The target was a bacteriocin immunity protein from Gammaproteobacteria.

Target sequence: MSNKSILERLLIEIKKYEAAPKDRDEFAARFTSAIEALEAIPYSVLQESRDWQYRIEMEGYFNEEGFESENEVVIPKLKNWVRDLIQKYS

Starting nanobody, numbered sequentially along the chain: EVQLLESGGGLVQPGGSLRLSCAASGFTFGSSYMSWVRQAPGKGPEWVSGIFPEGDITYYAASVKGRFTISRDNSKNTLYLQMNSLRAEDTAVYYCARIFLSGGIVTLDPRGQGTLVTVSS

Predicted structure:
């Protein structure tokens, strides 16, 4: 499977999670696995993905506890990061 | 040794404002998820607000959203809580705390004596 196919499928999964958040830990694991399946990418991208995993988990906790965000949230930023990867590494 | 030193509390009238500060040392502040927690007399602790290490993502309890603003200055190792439109029910001792997520469990690590906020007419 190409980097492009992996990343486009991942973006669809992120949009699904955003619309109906559930199974936070499973989503975070699928995200990380998709990034680890990419070929010919800098190690820094793998490092960034681990930071994103922690951010996904932390935002999920806040949402599950009923806290409200101010202006910025994680998932829209994550989508932008993945779109940037599609542009650079497909 | 991890230290968290809260300040800025005091007595204010309803509708007033206060700004709390939390001076941090003994850990890498700029990499830490931080929070404010409050405890009213005779009640259990209540999580007020949280902030991501970069300061860009913030969360609030529904009871304070729109009135309180959490912020941080990583160059000064300091966390802030701007409290506006204060109400009697905001009366509490306010603590800053680190947030840890491990194994799907979030814990709060308050270390300071807190700072007392009293809202009374």
């Amino acid at each position: 499977m190409s980097n492009k196919s992996i990343l486009e499928r991942l973006l669809i999964e992120i949009k699904k999670y955003e619309a109906a958040p559930k199974d936070r830990d499973e989503f975070a694991a699928r995200f990380t696995s998709a990034i680890e399946a990419l070929e010919a990418i800098p190690y820094s991208v793998l490092q960034e993905s681990r930071d994103w995993q922690y951010r996904i988990e932390m935002e999920g906790y806040f949402n599950e506890e009923g806290f409200e965000s101010e202006n910025e949230v994680v998932i829209p930023k994550l989508k932008n990061w993945v779109r940037d990867l599609i542009q650079k590494y497909s | 040794e991890v230290q968290l030193l809260e300040s800025g509390g005091g007595l204010v009238q309803p509708g007033g404002s206060l700004r709390l500060s939390c001076a941090a040392s003994g850990f890498t502040f700029g990499s830490s998820y931080m929070s404010w927690v409050r405890q009213a007399p005779g009640k259990g602790p209540e999580w007020v607000s949280g902030i991501f290490p970069e300061g860009d993502i913030t969360y609030y309890a529904a009871s304070v959203k729109g009135r309180f603003t959490i912020s941080r200055d990583n160059s000064k190792n300091t966390l802030y809580l701007q409290m506006n439109s204060l109400r009697a029910e905001d009366t509490a001792v306010y603590y800053c705390a680190r947030i840890f997520l491990s194994g799907g469990i979030v814990t709060l690590d308050p270390r300071g004596q807190g700072t007392l906020v009293t809202v009374s007419s």

Every structure and binding outcome here was predicted from a modeled interface, not measured.

The first mutant combined F52L and T58Y in the binder's CDR2. F52 had rested against target R55, M58, F62 and V74, while T58 shared a backbone hydrogen bond with target E70. Predicted affinity fell sharply from that of the starting design. No reliable binding pose emerged, so neither replacement could be singled out.

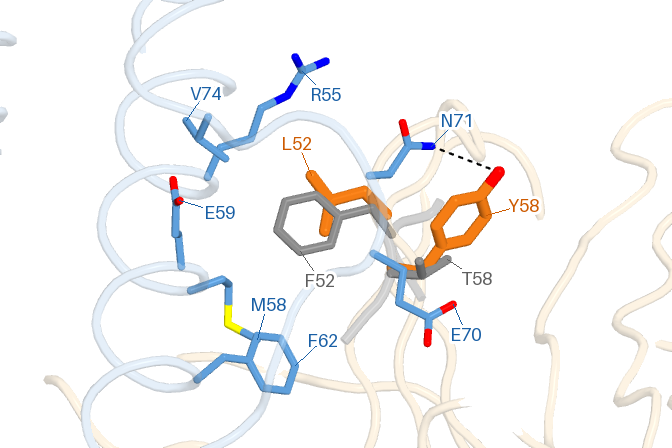
F52L and T58Y near target R55, M58, F62 and E70, with old side chains gray, new ones orange and target residues blue. Here and below, any dashes link polar atoms that lie close in one sampled model; only those that persist from model to model count as bonds in the text.

I57Y changed a CDR2 isoleucine that touched target E72, V73, V74 and K77. Predicted affinity fell. Tyrosine kept the other contacts but lost K77, and the salt bridge from binder D56 to that lysine disappeared too. The ring was probably too bulky for this junction of loop and helix.

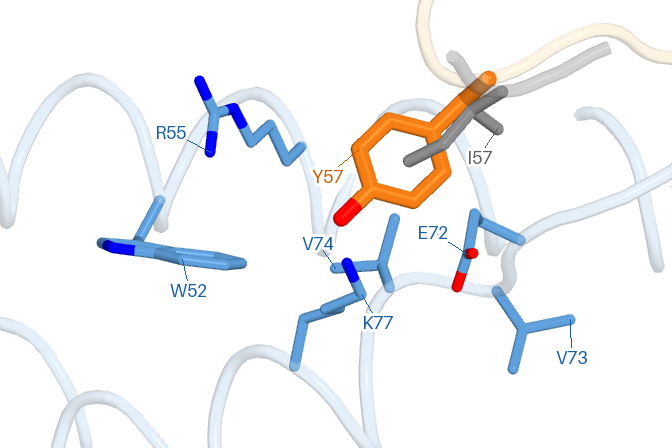
I57Y beside target E72, V73, V74 and K77.

F52R put arginine where the binder's phenylalanine had met target R55, M58, F62 and V74. The result was a steep fall in predicted affinity. The complex could not be modeled with confidence, but a positive charge would plausibly be unwelcome among nonpolar side chains and next to R55.

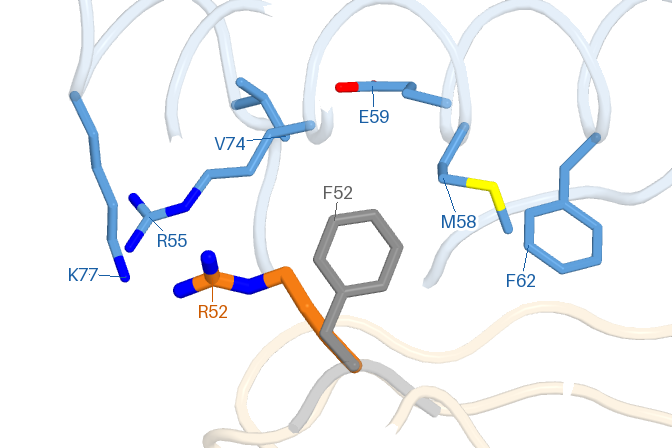
F52R among target R55, M58, F62 and V74.

The next mutant carried I57L and Y59M in CDR2, with I99R and F100V in CDR3. I57 had lain along target E72 to V74 and K77, and Y59 had hydrogen-bonded to target E59 while covering F62 and F67 to S69. I99 touched target M58, and F100 grazed target Y54. Predicted affinity fell far below the start.

The leucine shifted to target E59 and N71, methionine lost the hydrogen bond, and valine remained marginal. Arginine formed a salt bridge with target E65 but also lay against nonpolar M58 and F62. Either that charge or the rearranged CDR2 contacts could have been costly.

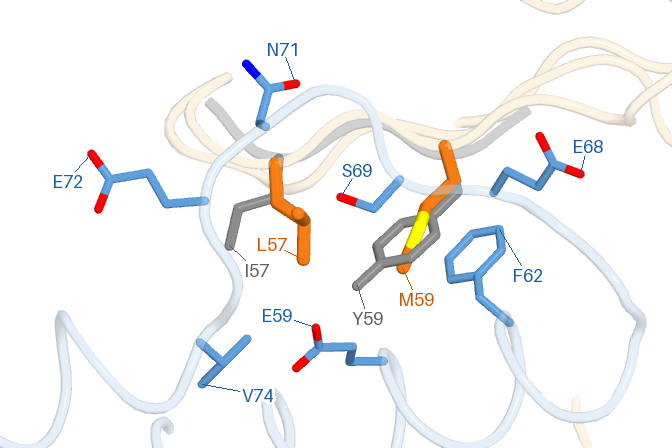
Y59M and I57L near target E59, F62, N71 and V74.

V106A shortened a CDR3 side chain that leaned on target Y61. Predicted affinity rose, and this mutant became the running best. Alanine still touched Y61, and binder L101 now reached it as well, suggesting that the smaller residue let CDR3 settle around the ring.

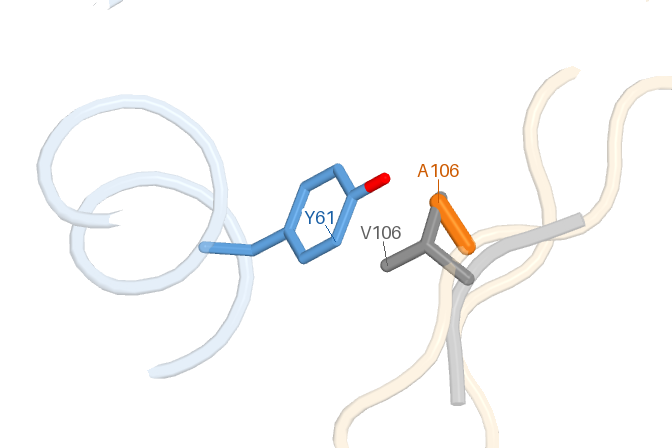
V106A next to target Y61.

Y59G removed the binder tyrosine that bonded to target E59 and lay across F62 and the F67 to S69 loop. Predicted affinity fell a long way. No dependable pose was found; glycine presumably left the target's phenylalanines uncovered and made the binder's backbone more flexible.

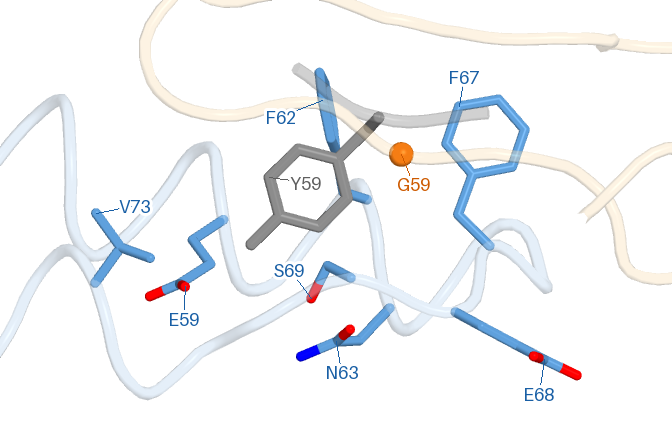
Y59G facing target E59, F62, F67, E68 and S69.

T58I and L101M came together. Binder T58 had paired with the backbone of target E70, while L101 bonded through its backbone to target Y54 and touched Y54, E57, M58 and Y61. Predicted affinity rose, and both replacements joined V106A in the running best. Isoleucine preserved the backbone bond and added packing against E70, while methionine kept leucine's partners. The extra packing may have helped, although neither replacement was tested alone.

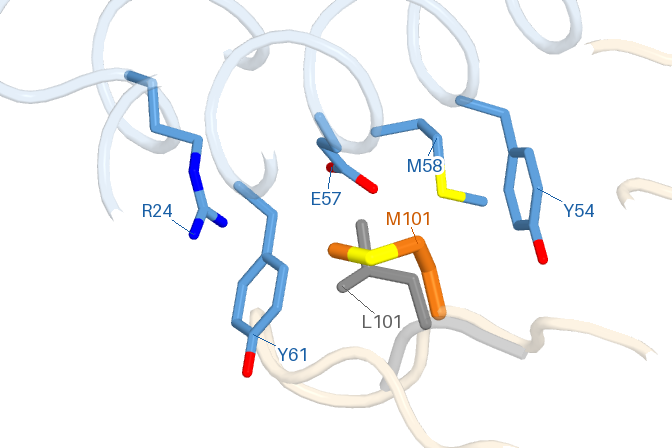
L101M alongside target Y54, E57, M58 and Y61.

Another mutant combined T28A, G50P, Y59L and I105E. T28 in CDR1 had no lasting contact, G50 and I105 only brushed target F62 and Y61 respectively, and Y59 held target E59, F62 and F67 to S69. Predicted affinity rose, and the whole set was carried forward.

Proline nestled against target F62 and F67, while leucine gave up the hydrogen bond and kept only F67. E105 lay against target Y61, and A28 stayed out of contact. Binder F52 also gained target E59, and A106 gained target F62. Proline may have supplied nonpolar cover that made the tyrosine dispensable, but the contributions could not be separated.

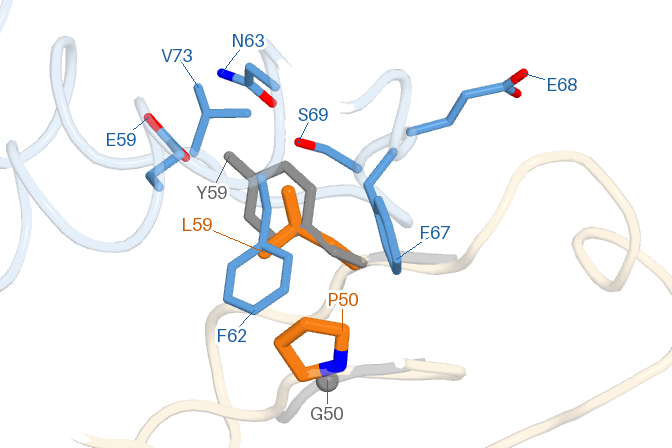
Y59L and G50P near target E59, F62 and F67.

P50G, L59Y and M101L restored starting residues, alongside A106P. P50 and L59 had shared target F67, P50 and A106 touched target F62, and M101 spanned the target helix from Y54 to Y61. Predicted affinity fell steeply. Tyrosine regained its bond to target E59, but glycine scarcely reached F62, P106 lost F62 and L101 lost Y61. Thinner coverage of these aromatic residues was a likely cause.

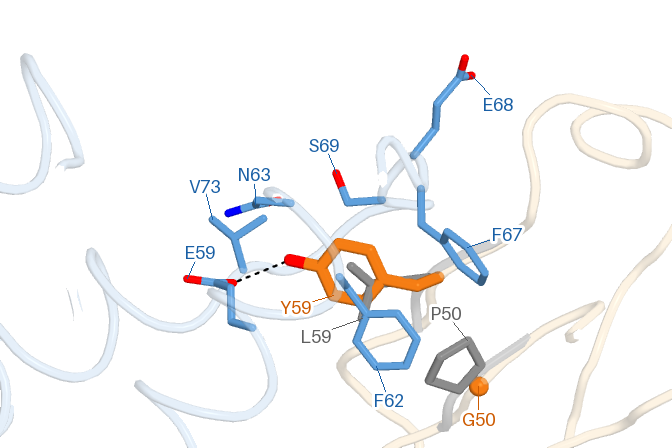
L59Y and P50G near target E59, F62 and F67.

Y33W and M101W placed tryptophans in CDR1 and CDR3. Both old residues had touched target Y54 and M58, with M101 also reaching E57 and Y61. A large fall in predicted affinity followed. W33 added target R55 and W101 hydrogen-bonded to target E57, but CDR3 lost its backbone bonds to target Y54 and R24, and binder F52 left target M58. The bigger rings may have pushed the loops out of place.

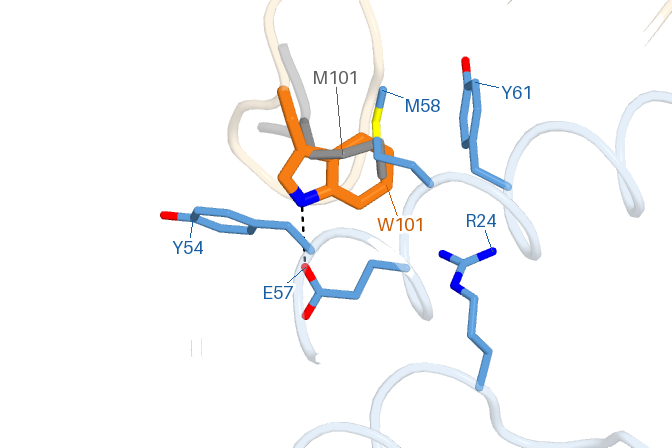
M101W with target R24, Y54, E57, M58 and Y61.

The reversions P50G, I58T and L59Y were combined with A106F. On the target, P50 had touched F62 and F67, I58 had touched E70, L59 had met F67, and A106 had met Y61 and F62. Predicted affinity fell far below the running best. Threonine and tyrosine hydrogen-bonded to target N71 and E59, and phenylalanine met M58 and Y61. However, binder positions 50, 99 and 106 all loosened or lost their hold on F62, which the new bonds apparently could not offset.

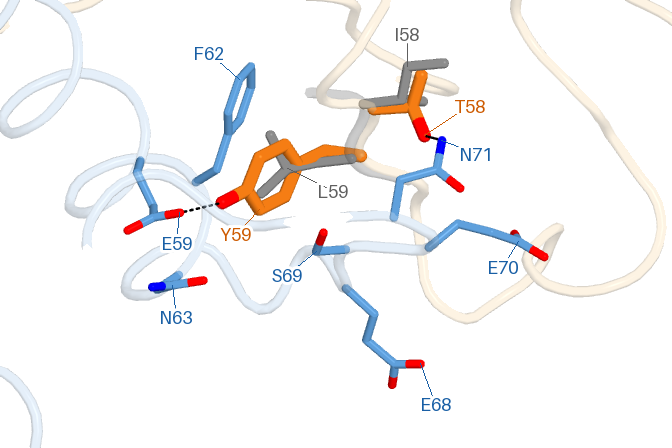
L59Y and I58T near target E59, F62, E70 and N71.

D56G and I57L altered neighbors in CDR2. D56 had formed a salt bridge with target K77 while sitting near the like-charged E72, and I57 had contacted target E72 to V74 and K77. Predicted affinity fell heavily. Glycine's backbone bonded to target N71, leucine touched only E59 and V74, and binder E54 lost its salt bridge to target R55. Leucine had drifted toward E59 in the earlier mutant too, hinting that isoleucine's shape mattered.

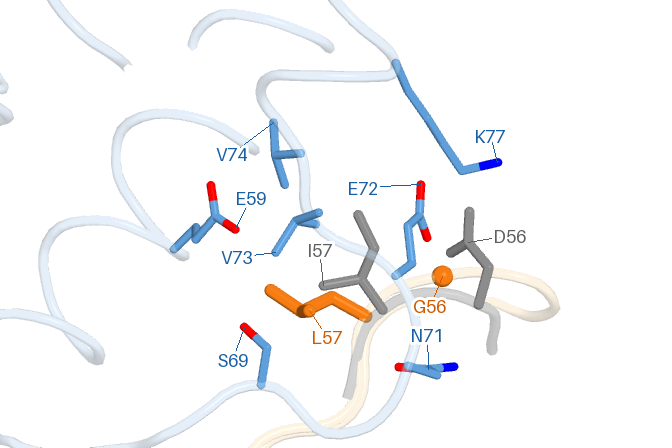
I57L and D56G among target E59, N71, E72, V74 and K77.

F52S replaced the binder ring lying against target R55, M58, E59 and V74. Predicted affinity fell sharply. Serine made no persistent contact, and binder I57 and I99 lost target E72 and M58 respectively. It was probably too small and polar to fill the space between the helices.

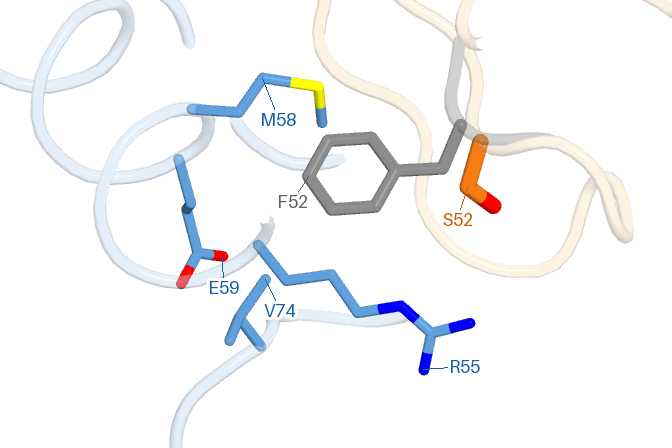
F52S facing target R55, M58, E59 and V74.

Y33H came with I58L. Binder Y33 had rested on target Y54 and M58, and I58 had both packed against and backbone-bonded to target E70. Predicted affinity fell. Both new residues kept the same partners, so the contacts did not explain the loss.

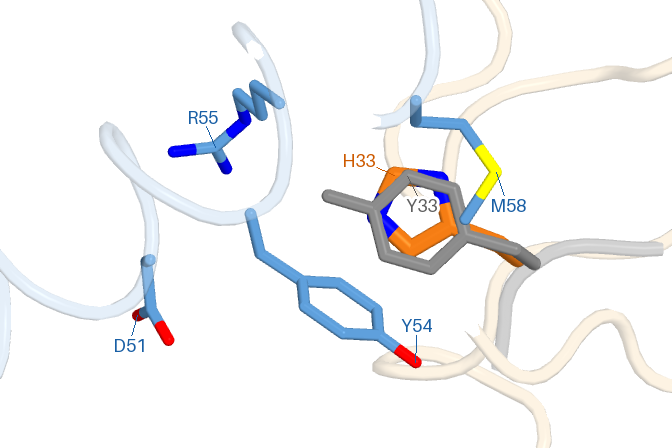
Y33H beside target D51, Y54, R55 and M58.

I57T introduced a hydroxyl where the binder's isoleucine had met target E72, V73, V74 and K77. This brought a large fall in predicted affinity. Threonine hydrogen-bonded to the backbone of E72 but lost the packing, and binder K65 lost its bond to target S69. A polar bond seemed a poor substitute for nonpolar contact with the valines.

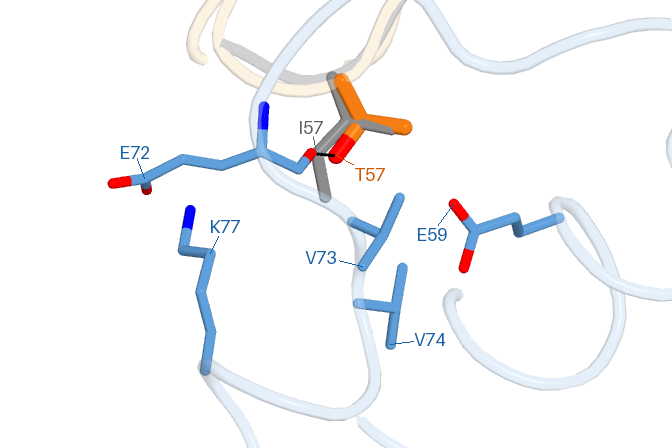
I57T next to target E72, V73, V74 and K77.

P50L, D56T, L59D and I99Q were made together. Between them, binder P50, L59 and I99 had covered target M58, F62 and F67, while D56 paired with target K77. Predicted affinity fell steeply. With no trustworthy pose, the cause remained uncertain, although charged or polar groups would be expected to suit that hydrophobic patch poorly.

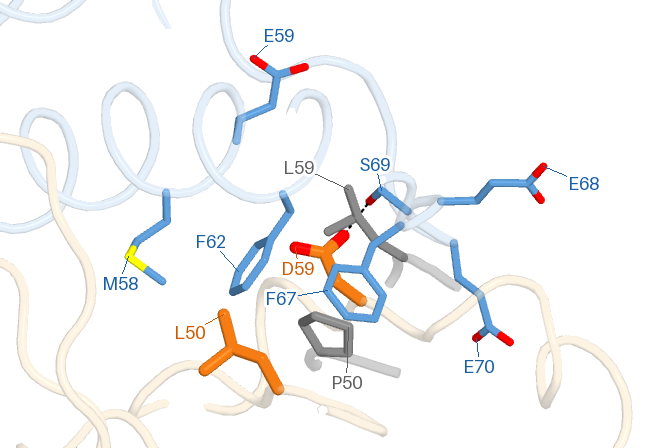
L59D and P50L near target M58, E59, F62 and F67.

A further mutant carried Y33M, D56K, I57Q and M101Q. Binder Y33 and M101 had shared target Y54 and M58, D56 had paired with target K77, and I57 had lain along target E72 to V74. Predicted affinity fell by a wide margin.

M33 added target F62, and K56 touched target R55 and kept only a backbone bond to K77. Q57 hydrogen-bonded to target E59 and E72 but left the valines, while Q101 bonded to target E57 but left Y61. The salt bridge from binder E54 to target R55 also went. Trading packing and charge pairs for hydrogen bonds probably hurt, though no single replacement could be blamed.

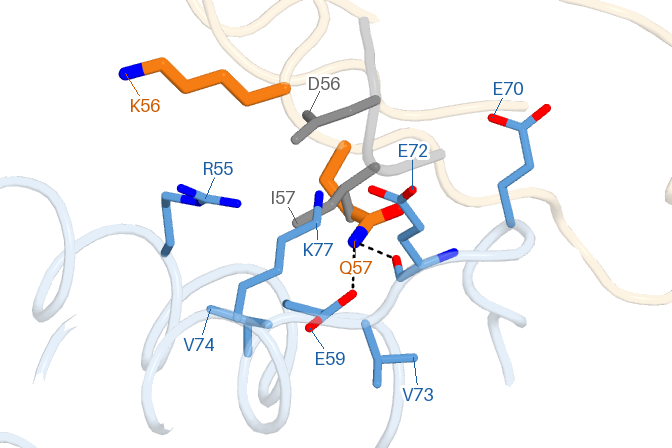
I57Q and D56K among target R55, E59, E72, V74 and K77.

The overall best was the eighth mutant, carrying T28A, G50P, T58I, Y59L, L101M, I105E and V106A. Its interface was modeled confidently, and its predicted affinity had risen far above the start.

Final sequence: EVQLLESGGGLVQPGGSLRLSCAASGFAFGSSYMSWVRQAPGKGPEWVSPIFPEGDIILYAASVKGRFTISRDNSKNTLYLQMNSLRAEDTAVYYCARIFMSGGEATLDPRGQGTLVTVSS

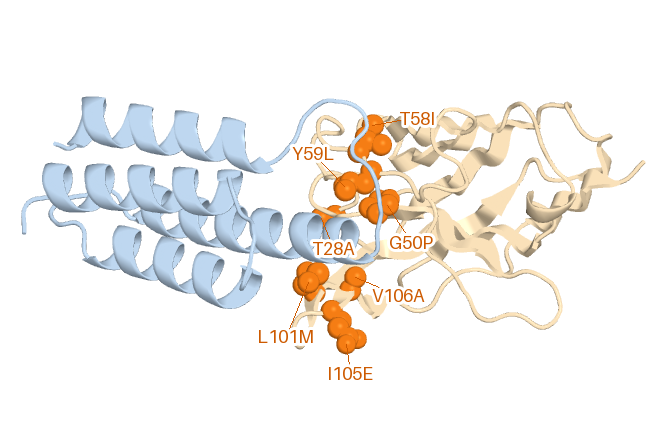
The final complex, with the target pale blue, the binder pale orange and side chains that differ from the start as orange spheres.

The predictions favored a binder that covered target Y54, M58, Y61, F62, F67 and V74 with closely fitting, mostly nonpolar side chains. Single replacements gave the clearest support for phenylalanine at binder position 52, isoleucine at 57, a small alanine at 106 and something larger than glycine at 59. Combined replacements pointed less directly to P50 with L59, and to Y33, I58, I99 and M101. Around this core, the favored design kept salt bridges from binder E54 and D56 to target R55 and K77, and backbone bonds from binder I58 and Y60 to target E70 and E68.

The predictions disfavored charged or small polar residues at binder position 52, bulky or polar ones at 57, paired tryptophans at 33 and 101, and combinations that uncovered target F62. New hydrogen bonds generally did not make up for lost hydrophobic packing.